The target is an HPr domain-containing protein from Alkalibacillus.

Target sequence: MKEIYTETIQLENQLTMYEILSLHEYSQTVDGDFYFITEHGVVAPRNLPKLVSTFLTLDETSELKVVIEGYDVNQIFTDIKECIKEEEAEKVALV

Starting nanobody, numbered sequentially along the chain: QVQLQESGGGLVQAGGSLRLSCAASGNISYLLPMGWYRQAPGKEREFVAAITYEGYTNYADSVKGRFTISRDNAKNTVYLQMNSLKPEDTAVYYCASKPRRYWGQGTQVTVSS

Predicted complex (target, then binder):
């Protein structure tokens, strides 16, 4: 059964084009759906032009709300956080 | 299942150049950002460089201006051109996908003075 989860992310810095593209590219491969609710409105990550314009105009301290729908919503949330923040390798993706 | 295979490591004198390759195989992961990480003996693994499928790049400060990441999406291969190598660049270099960070086995780069 699909689940719906809403979580909040506190941005500490404005997202780079690298991070925005990482979100867009991840959204095309995920088994599920997610979108962001921002001070500039709602944006789906598959809409690259709107994703870019929205995230480049957000204040660097903005609160970002993400809505996730799918079968593994906790993993999807973890993946979204990895796209937004460059993760140091010490704990990530051990085989 | 994603498999990553690094190549191109070796021994080189300081100031020299090497080019690393990472060939990706398996399903669907080729559409994701790919990156290079390195680990020197006794140290934590550190980020080196990454590139999105669309070609946007991110570099660690320690390698900016010396290293260039690129990709050939038709071959599912990511490259790291390393110029002006320093002994401090000596490490095992790992290729990884992002997120979920599938890892290759690593390739040794040794820079002698």
């Amino acid at each position: 059964m699909k689940e719906i989860y809403t979580e909040t992310i506190q941005l500490e810095n404005q997202l780079t084009m690298y991070e925005i593209l990482s979100l867009h590219e991840y959204s095309q491969t995920v088994d599920g759906d997610f979108y962001f609710i921002t001070e500039h409105g709602v944006v789906a990550p598959r809409n690259l032009p709107k994703l870019v314009s929205t995230f480049l105009t957000l204040d660097e301290t903005s609160e970002l709300k993400v809505v996730i729908e799918g079968y593994d919503v906790n993993q999807i949330f973890t993946d979204i956080k990895e796209c937004i923040k460059e993760e140091e390798a010490e704990k990530v993706a051990l085989v | 299942q994603v498999q990553l295979q690094e190549s191109g490591g070796g021994l080189v004198q300081a100031g020299g150049s090497l080019r690393l390759s990472c060939a990706a195989s398996g399903n669907i992961s080729y559409l994701l950002p790919m990156g290079w990480y390195r680990q020197a003996p006794g140290k934590e693994r550190e980020f080196v460089a990454a590139i999105t499928y669309e070609g946007y790049t991110n570099y660690a400060d320690s390698v900016k201006g010396r290293f260039t990441i690129s990709r050939d999406n038709a071959k599912n291969t990511v490259y790291l051109q390393m110029n002006s190598l320093k002994p401090e660049d000596t490490a095992v270099y790992y290729c990884a996908s992002k997120p979920r960070r599938y890892w290759g086995q690593g390739t040794q780069v040794t820079v002698s003075s």

All structures and outcomes here are computed predictions, and none has been checked at the bench.

## Variant 1

As a result of Lys98Arg+Arg101Ser, both in CDR3, predicted affinity decreases. Lys98 originally hydrogen-bonds to the backbone of target Glu82, while Arg101 only grazes the target. The variant cannot be placed reliably, so contacts don't explain the loss. The starting design remains the reference, meaning the best design so far.

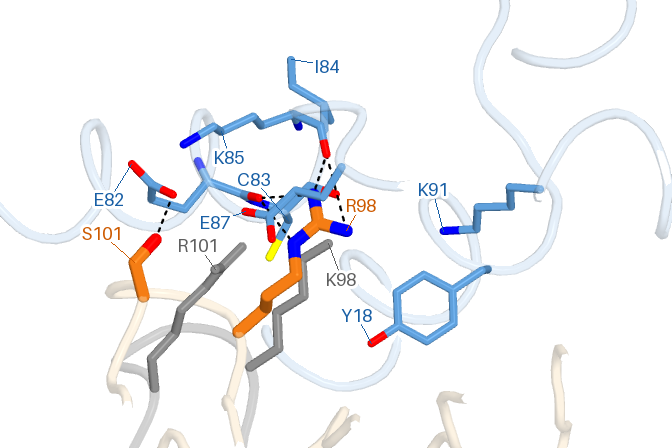
Lys98Arg+Arg101Ser, with old side chains gray, new ones orange and target residues, including Glu82 and Glu87, blue. Each close-up shows one of several predicted models, with close polar atoms joined by dashes; the text counts only contacts that most of the models share.

## Variant 2

For Leu31Ile+Glu54Gly, we'd expect much stronger binding than the reference's. In CDR1, Leu31 hardly reaches the target, and Ile31 makes no lasting contact. In CDR2, Gly54 gives up packing against target Leu21 but keeps the backbone hydrogen bond to target Glu25. Meanwhile, binder Tyr30 settles against target Tyr26, Thr29 and Val30.

Removing a negative charge near that glutamate may help, as may glycine's backbone freedom, but neither mutation is tested alone. Both carry forward into the new reference.

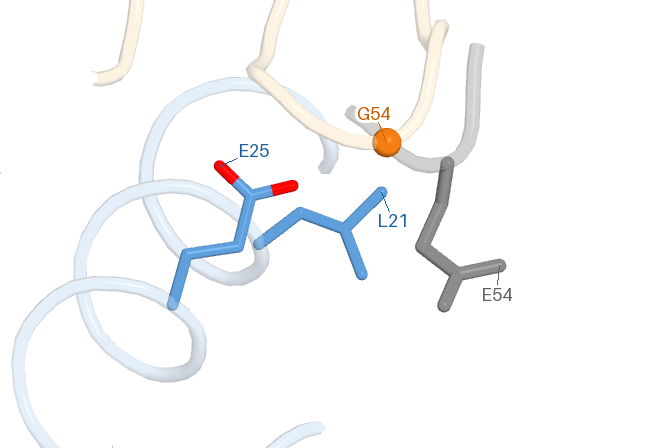
Glu54Gly beside target Leu21 and Glu25.

## Variant 3

Predicted binding after Tyr30Leu+Arg101Tyr is reduced. Leu30 loses the tyrosine's packing on target Tyr26, Thr29 and Val30. Position 101 trades a salt bridge to target Glu87 for packing and a hydrogen bond with target Glu82. The new contacts apparently don't repay the lost ring and charge pair.

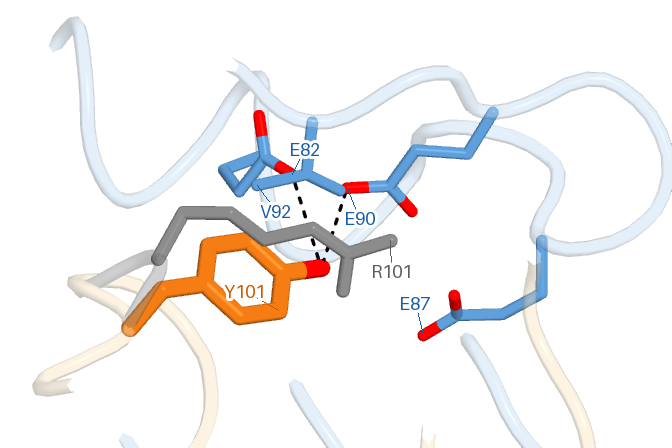
Arg101Tyr with target Glu82, Glu87, Glu90 and Val92.

## Variant 4

It seems that Leu32Thr+Tyr56His, placed in the reference, is very unfavorable to modelled binding. Leu32 in CDR1 normally rests on target Tyr26, and Tyr56 in CDR2 covers target Met17, Tyr18 and Leu21. Both replacements are smaller and more polar, which could weaken hydrophobic packing, though there is no dependable pose to check.

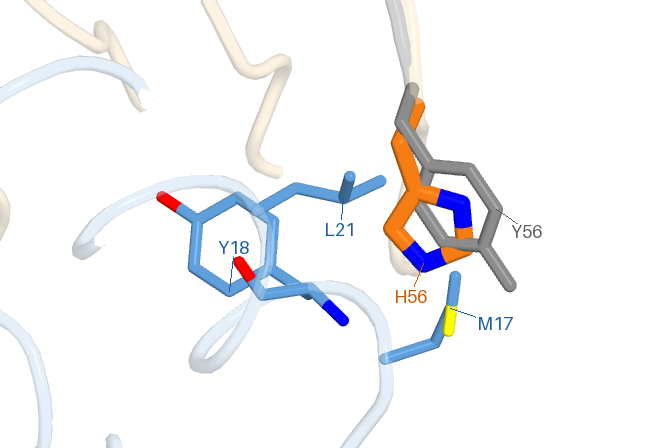
Tyr56His overlaid on the reference pose, with target Met17, Tyr18 and Leu21.

## Variant 5

Next is Tyr30Lys+Tyr56Trp, and computed affinity worsens sharply. Trp56 covers the same target residues as the tyrosine, but Lys30 makes no stable contact. Binder Thr52 also loses its hydrogen bond to target Glu25. Ile31 and Leu32 in the binder gain packing on target Thr29, apparently too little to compensate. I'd suspect the missing ring at 30, without clearing the tryptophan.

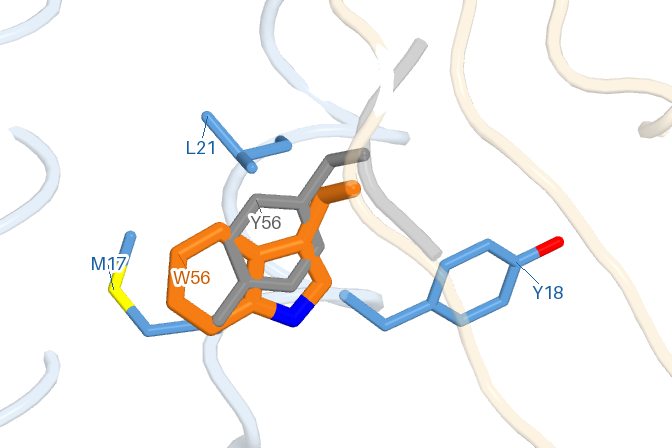
Tyr56Trp against target Met17, Tyr18 and Leu21.

## Variant 6

The interaction made by Gly54Leu+Lys98His is predicted to lose much of the reference's strength. Lys98 forms a salt bridge with target Glu87 and hydrogen-bonds to the backbone of target Glu82 and Lys85. The shorter, mostly neutral histidine retains only packing on Glu82. Leu54 gains contact with target Leu21, but the binder shifts, and its Tyr30 leaves target Tyr26 and Val30.

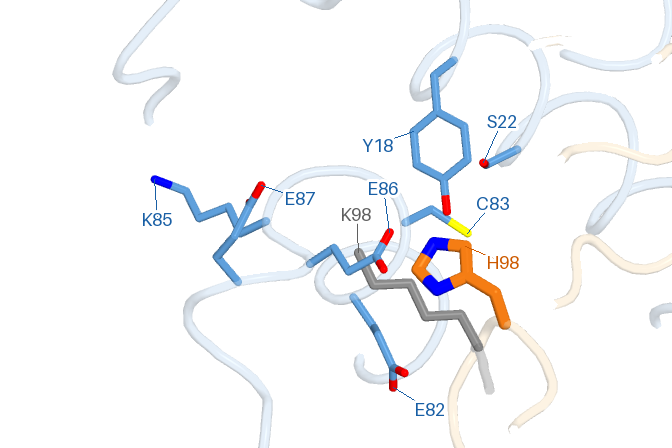
Lys98His near target Glu82, Lys85 and Glu87.

## Variant 7

With Ser29Asn+Gly54Arg, predicted affinity falls steeply. Locally, both add packing: Asn29 in CDR1 firms up a marginal contact with target Thr29, and Arg54 reaches target Leu21. However, binder Tyr30 loses its whole packing patch. Glutamate, leucine and arginine at 54 all coincide with a less engaged Tyr30, suggesting that a side chain here hinders CDR1 seating.

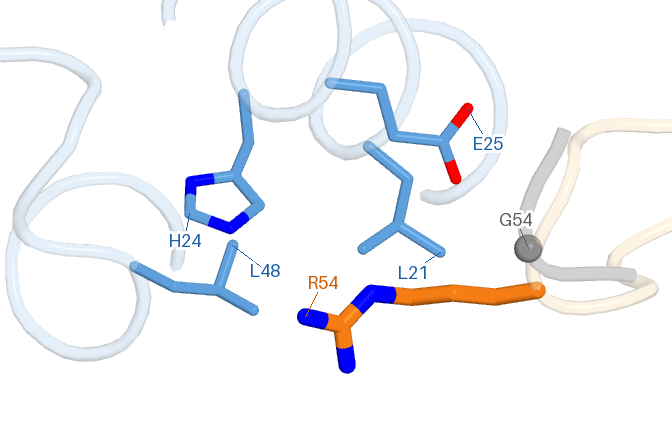
Gly54Arg among target Leu21, His24, Glu25 and Leu48.

## Variant 8

For Pro33Val+Arg100Thr, we'd expect far weaker binding than the reference's. Pro33 in CDR1 sits against target Tyr18 and Ser22, while Arg100 in CDR3 lies along target Gln75 and pairs with target Asp79. Threonine lacks that reach and charge, and valine removes proline's backbone constraint. Either could matter, but the variant has no trustworthy placement.

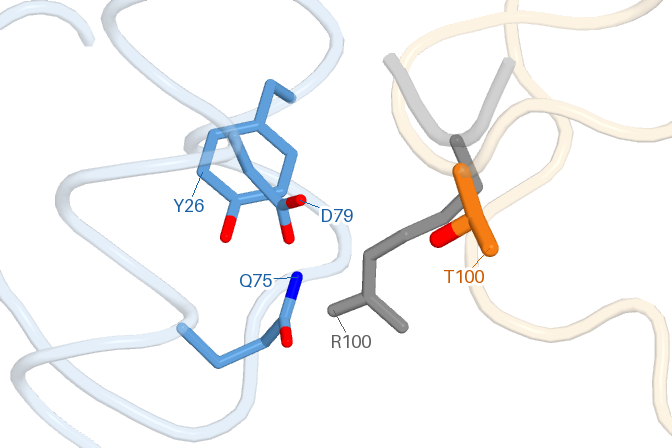
Arg100Thr with target Tyr26, Gln75 and Asp79.

## Variant 9

Modelled binding after Tyr30Asp+Tyr56Asn is greatly reduced. Short polar groups replace the rings that cover the target patches around Tyr26 and Tyr18, respectively. No convincing complex emerges, so lost burial of nonpolar surface is a plausible reading only.

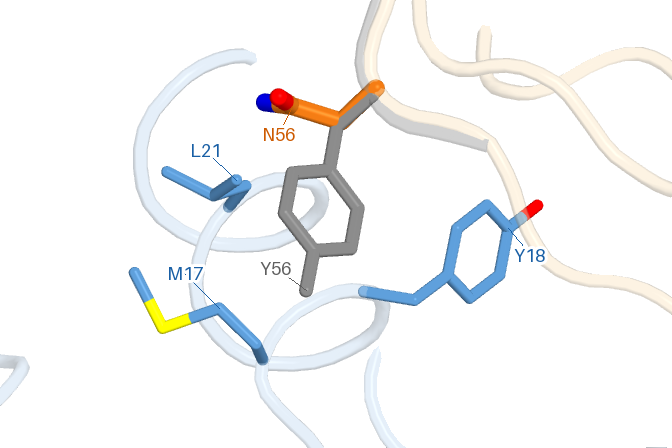
Tyr56Asn superimposed on the reference pose, beside target Met17, Tyr18 and Leu21.

## Variant 10

Putting Tyr30Leu+Thr52Ala into the reference looks highly unfavorable to predicted binding, and leaves the pose uncertain. Thr52 in CDR2 touches target Tyr18 and hydrogen-bonds to target Glu25, which alanine's side chain cannot do. The drop exceeds that of variant 3, which shares Tyr30Leu. That hints at a useful hydroxyl, although variant 3 also changes position 101.

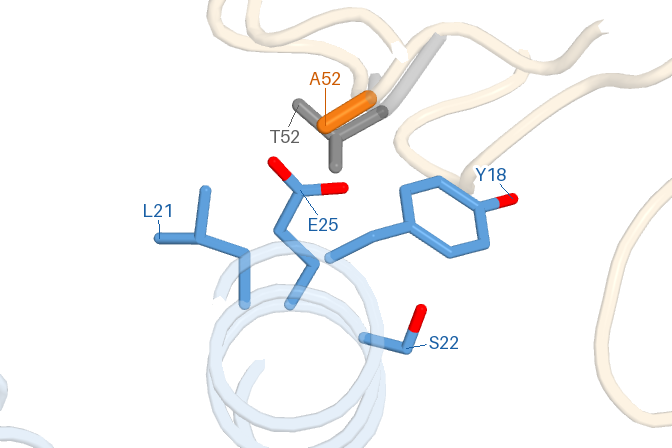
Thr52Ala near target Tyr18, Leu21, Ser22 and Glu25.

## Variant 11

Now Leu32Phe+Thr52Asn: computed affinity is much worse. Phenylalanine adds bulk where Leu32 meets target Tyr26. Asparagine can donate hydrogen bonds, but its geometry may not suit threonine's spot by target Tyr18 and Glu25. Without a reliable structure, neither explanation can be preferred.

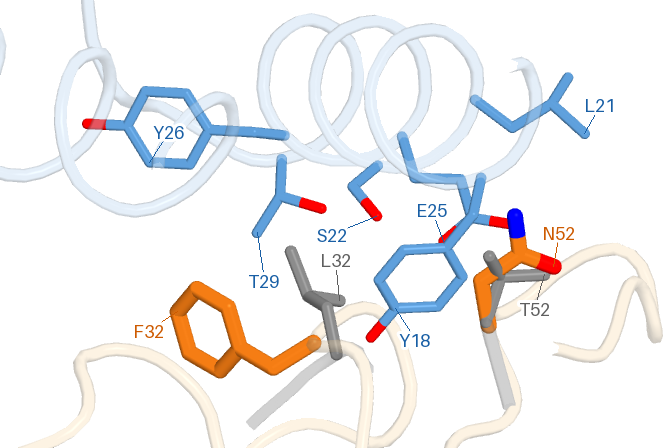
Leu32Phe+Thr52Asn laid onto the reference pose, with target Tyr18, Glu25 and Tyr26.

## Variant 12

The modelled interaction of Thr52Trp+Lys98Met loses a great deal of strength against the reference. Tryptophan may crowd the target helix at Tyr18 and Glu25. Methionine approximates lysine's length but lacks the charged amine that engages target Glu87 and the nearby backbone. The new contacts remain unresolved.

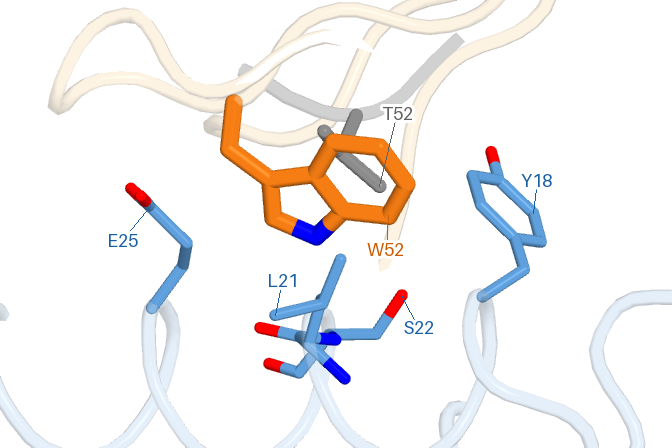
Thr52Trp beside target Tyr18, Leu21, Ser22 and Glu25.

## Variant 13

As a result of Leu32Phe+Thr52Trp, expected affinity drops heavily, again without a well-defined pose. The original residues contact neighboring target positions, Tyr26 and Glu25, so large rings may overfill this region. Each mutation has appeared in another losing pair, but neither has been isolated.

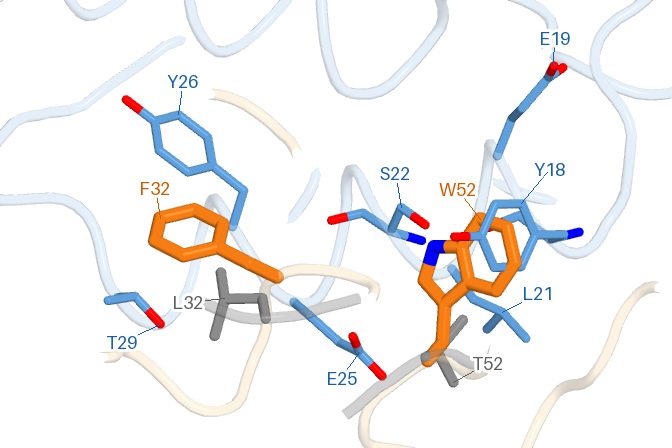
Leu32Phe+Thr52Trp overlaid on the reference pose, near target Tyr18, Ser22, Glu25 and Tyr26.

## Variant 14

For Leu32Glu+Tyr56Phe, we'd expect binding far below the reference's. Phenylalanine keeps the ring used against target Met17, Tyr18 and Leu21. Glutamate is the more drastic change, putting charge where leucine meets target Tyr26, next to acidic Glu25. That makes it my suspect, although no credible pose supports assigning blame.

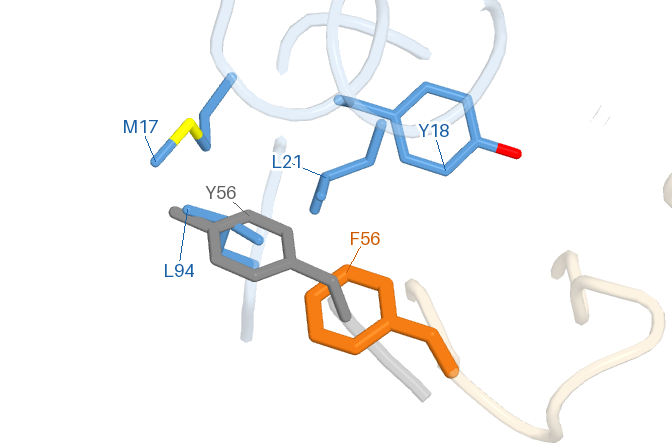
Tyr56Phe with target Met17, Tyr18, Leu21 and Leu94.

## Variant 15

Predicted binding after Tyr53Trp+Arg100His is sharply reduced, and the binder shifts. Position 53 in CDR2 keeps its backbone hydrogen bond to target Glu25. His100, however, only brushes target Gln75 and Asp79, and the salt bridge is gone. Together with variant 8, this suggests that position 100 needs length and positive charge.

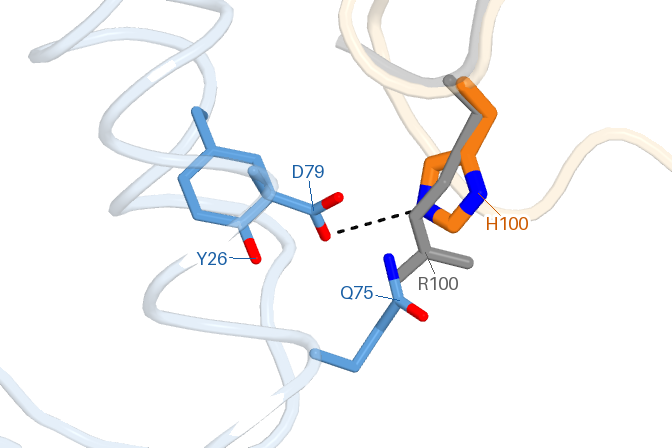
Arg100His near target Tyr26, Gln75 and Asp79.

## Variant 16

It seems that Pro33Gln+Lys98Arg is favorable to computed binding. Gln33 preserves packing on target Tyr18 and Ser22 and adds a hydrogen bond to target Glu25. Arg98 retains lysine's backbone bonds and salt bridge, and its broad guanidinium group also pairs with target Glu90. Elsewhere, binder Tyr30 gains a hydrogen bond to the backbone of target Asp31, while binder Pro99 leaves target Cys83.

Both mutations enter the new reference. Lys98Arg also appears in losing variant 1, with a different partner and background, so the credit here belongs to the pair.

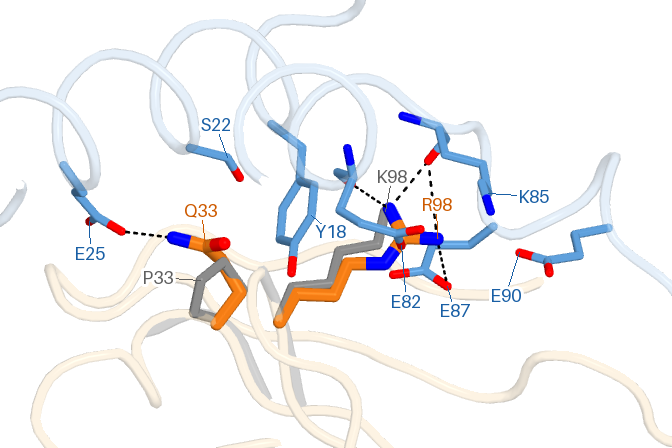
Pro33Gln+Lys98Arg with target Tyr18, Ser22, Glu25, Glu87 and Glu90.

## Variant 17

With Tyr30Gly+Gln33Pro, predicted affinity worsens greatly. Gly30 merely skims target Thr29, losing the tyrosine's packing and hydrogen bond. Restoring proline removes position 33's contacts with target Tyr18 and Glu25, and binder Leu32 moves off target Tyr26. Both mutations plausibly contribute, and neither is kept.

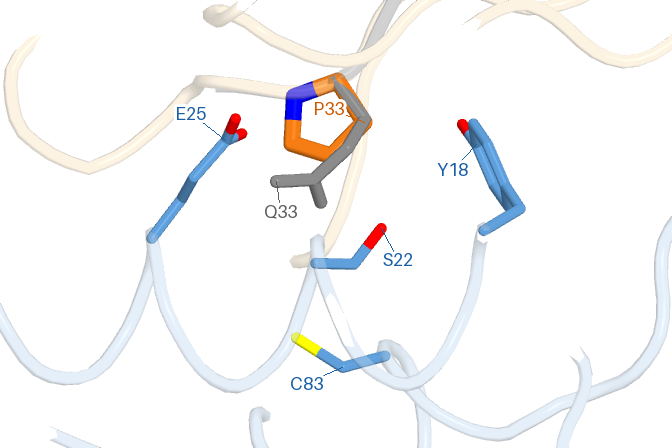
Gln33Pro beside target Tyr18, Ser22 and Glu25.

## What the predictions favor

The best design is variant 16, carrying Leu31Ile+Pro33Gln+Glu54Gly+Lys98Arg. It is predicted to bind far better than the start, with a confidently modelled interface.

Its sequence: QVQLQESGGGLVQAGGSLRLSCAASGNISYILQMGWYRQAPGKEREFVAAITYGGYTNYADSVKGRFTISRDNAKNTVYLQMNSLKPEDTAVYYCASRPRRYWGQGTQVTVSS

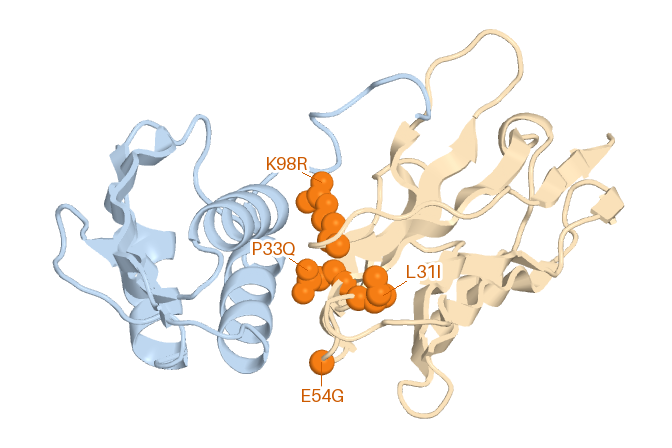
The final complex, with the target pale blue, the binder pale orange and side chains that differ from the start as orange spheres.

Along the target helix from Met17 to Thr29, the predictions favor aromatic and hydrophobic packing. Binder Tyr56 covers one end, helped by Ala50 and Asn58 on target Tyr18, while binder Tyr30 and Leu32 cover the other. Between them, target Glu25 takes hydrogen bonds from binder Gln33, Thr52 and the backbone at 53 and 54. A compact hydroxyl at 52 and glycine at 54 appear to suit this spot.

The target's acidic stretch favors long, positive CDR3 side chains: Arg100 for target Asp79, Arg98 for target Glu87 and Glu90, and Arg101 for target Glu87. Framework Tyr37 and Phe47 also contact that glutamate.

The predictions argue against replacing Tyr30, putting bulk at 52 or 54, putting polar or larger residues at 32, shrinking 56 to a polar group, or removing positive charge from CDR3. Since every mutation comes paired with another, these single-position preferences remain inferences.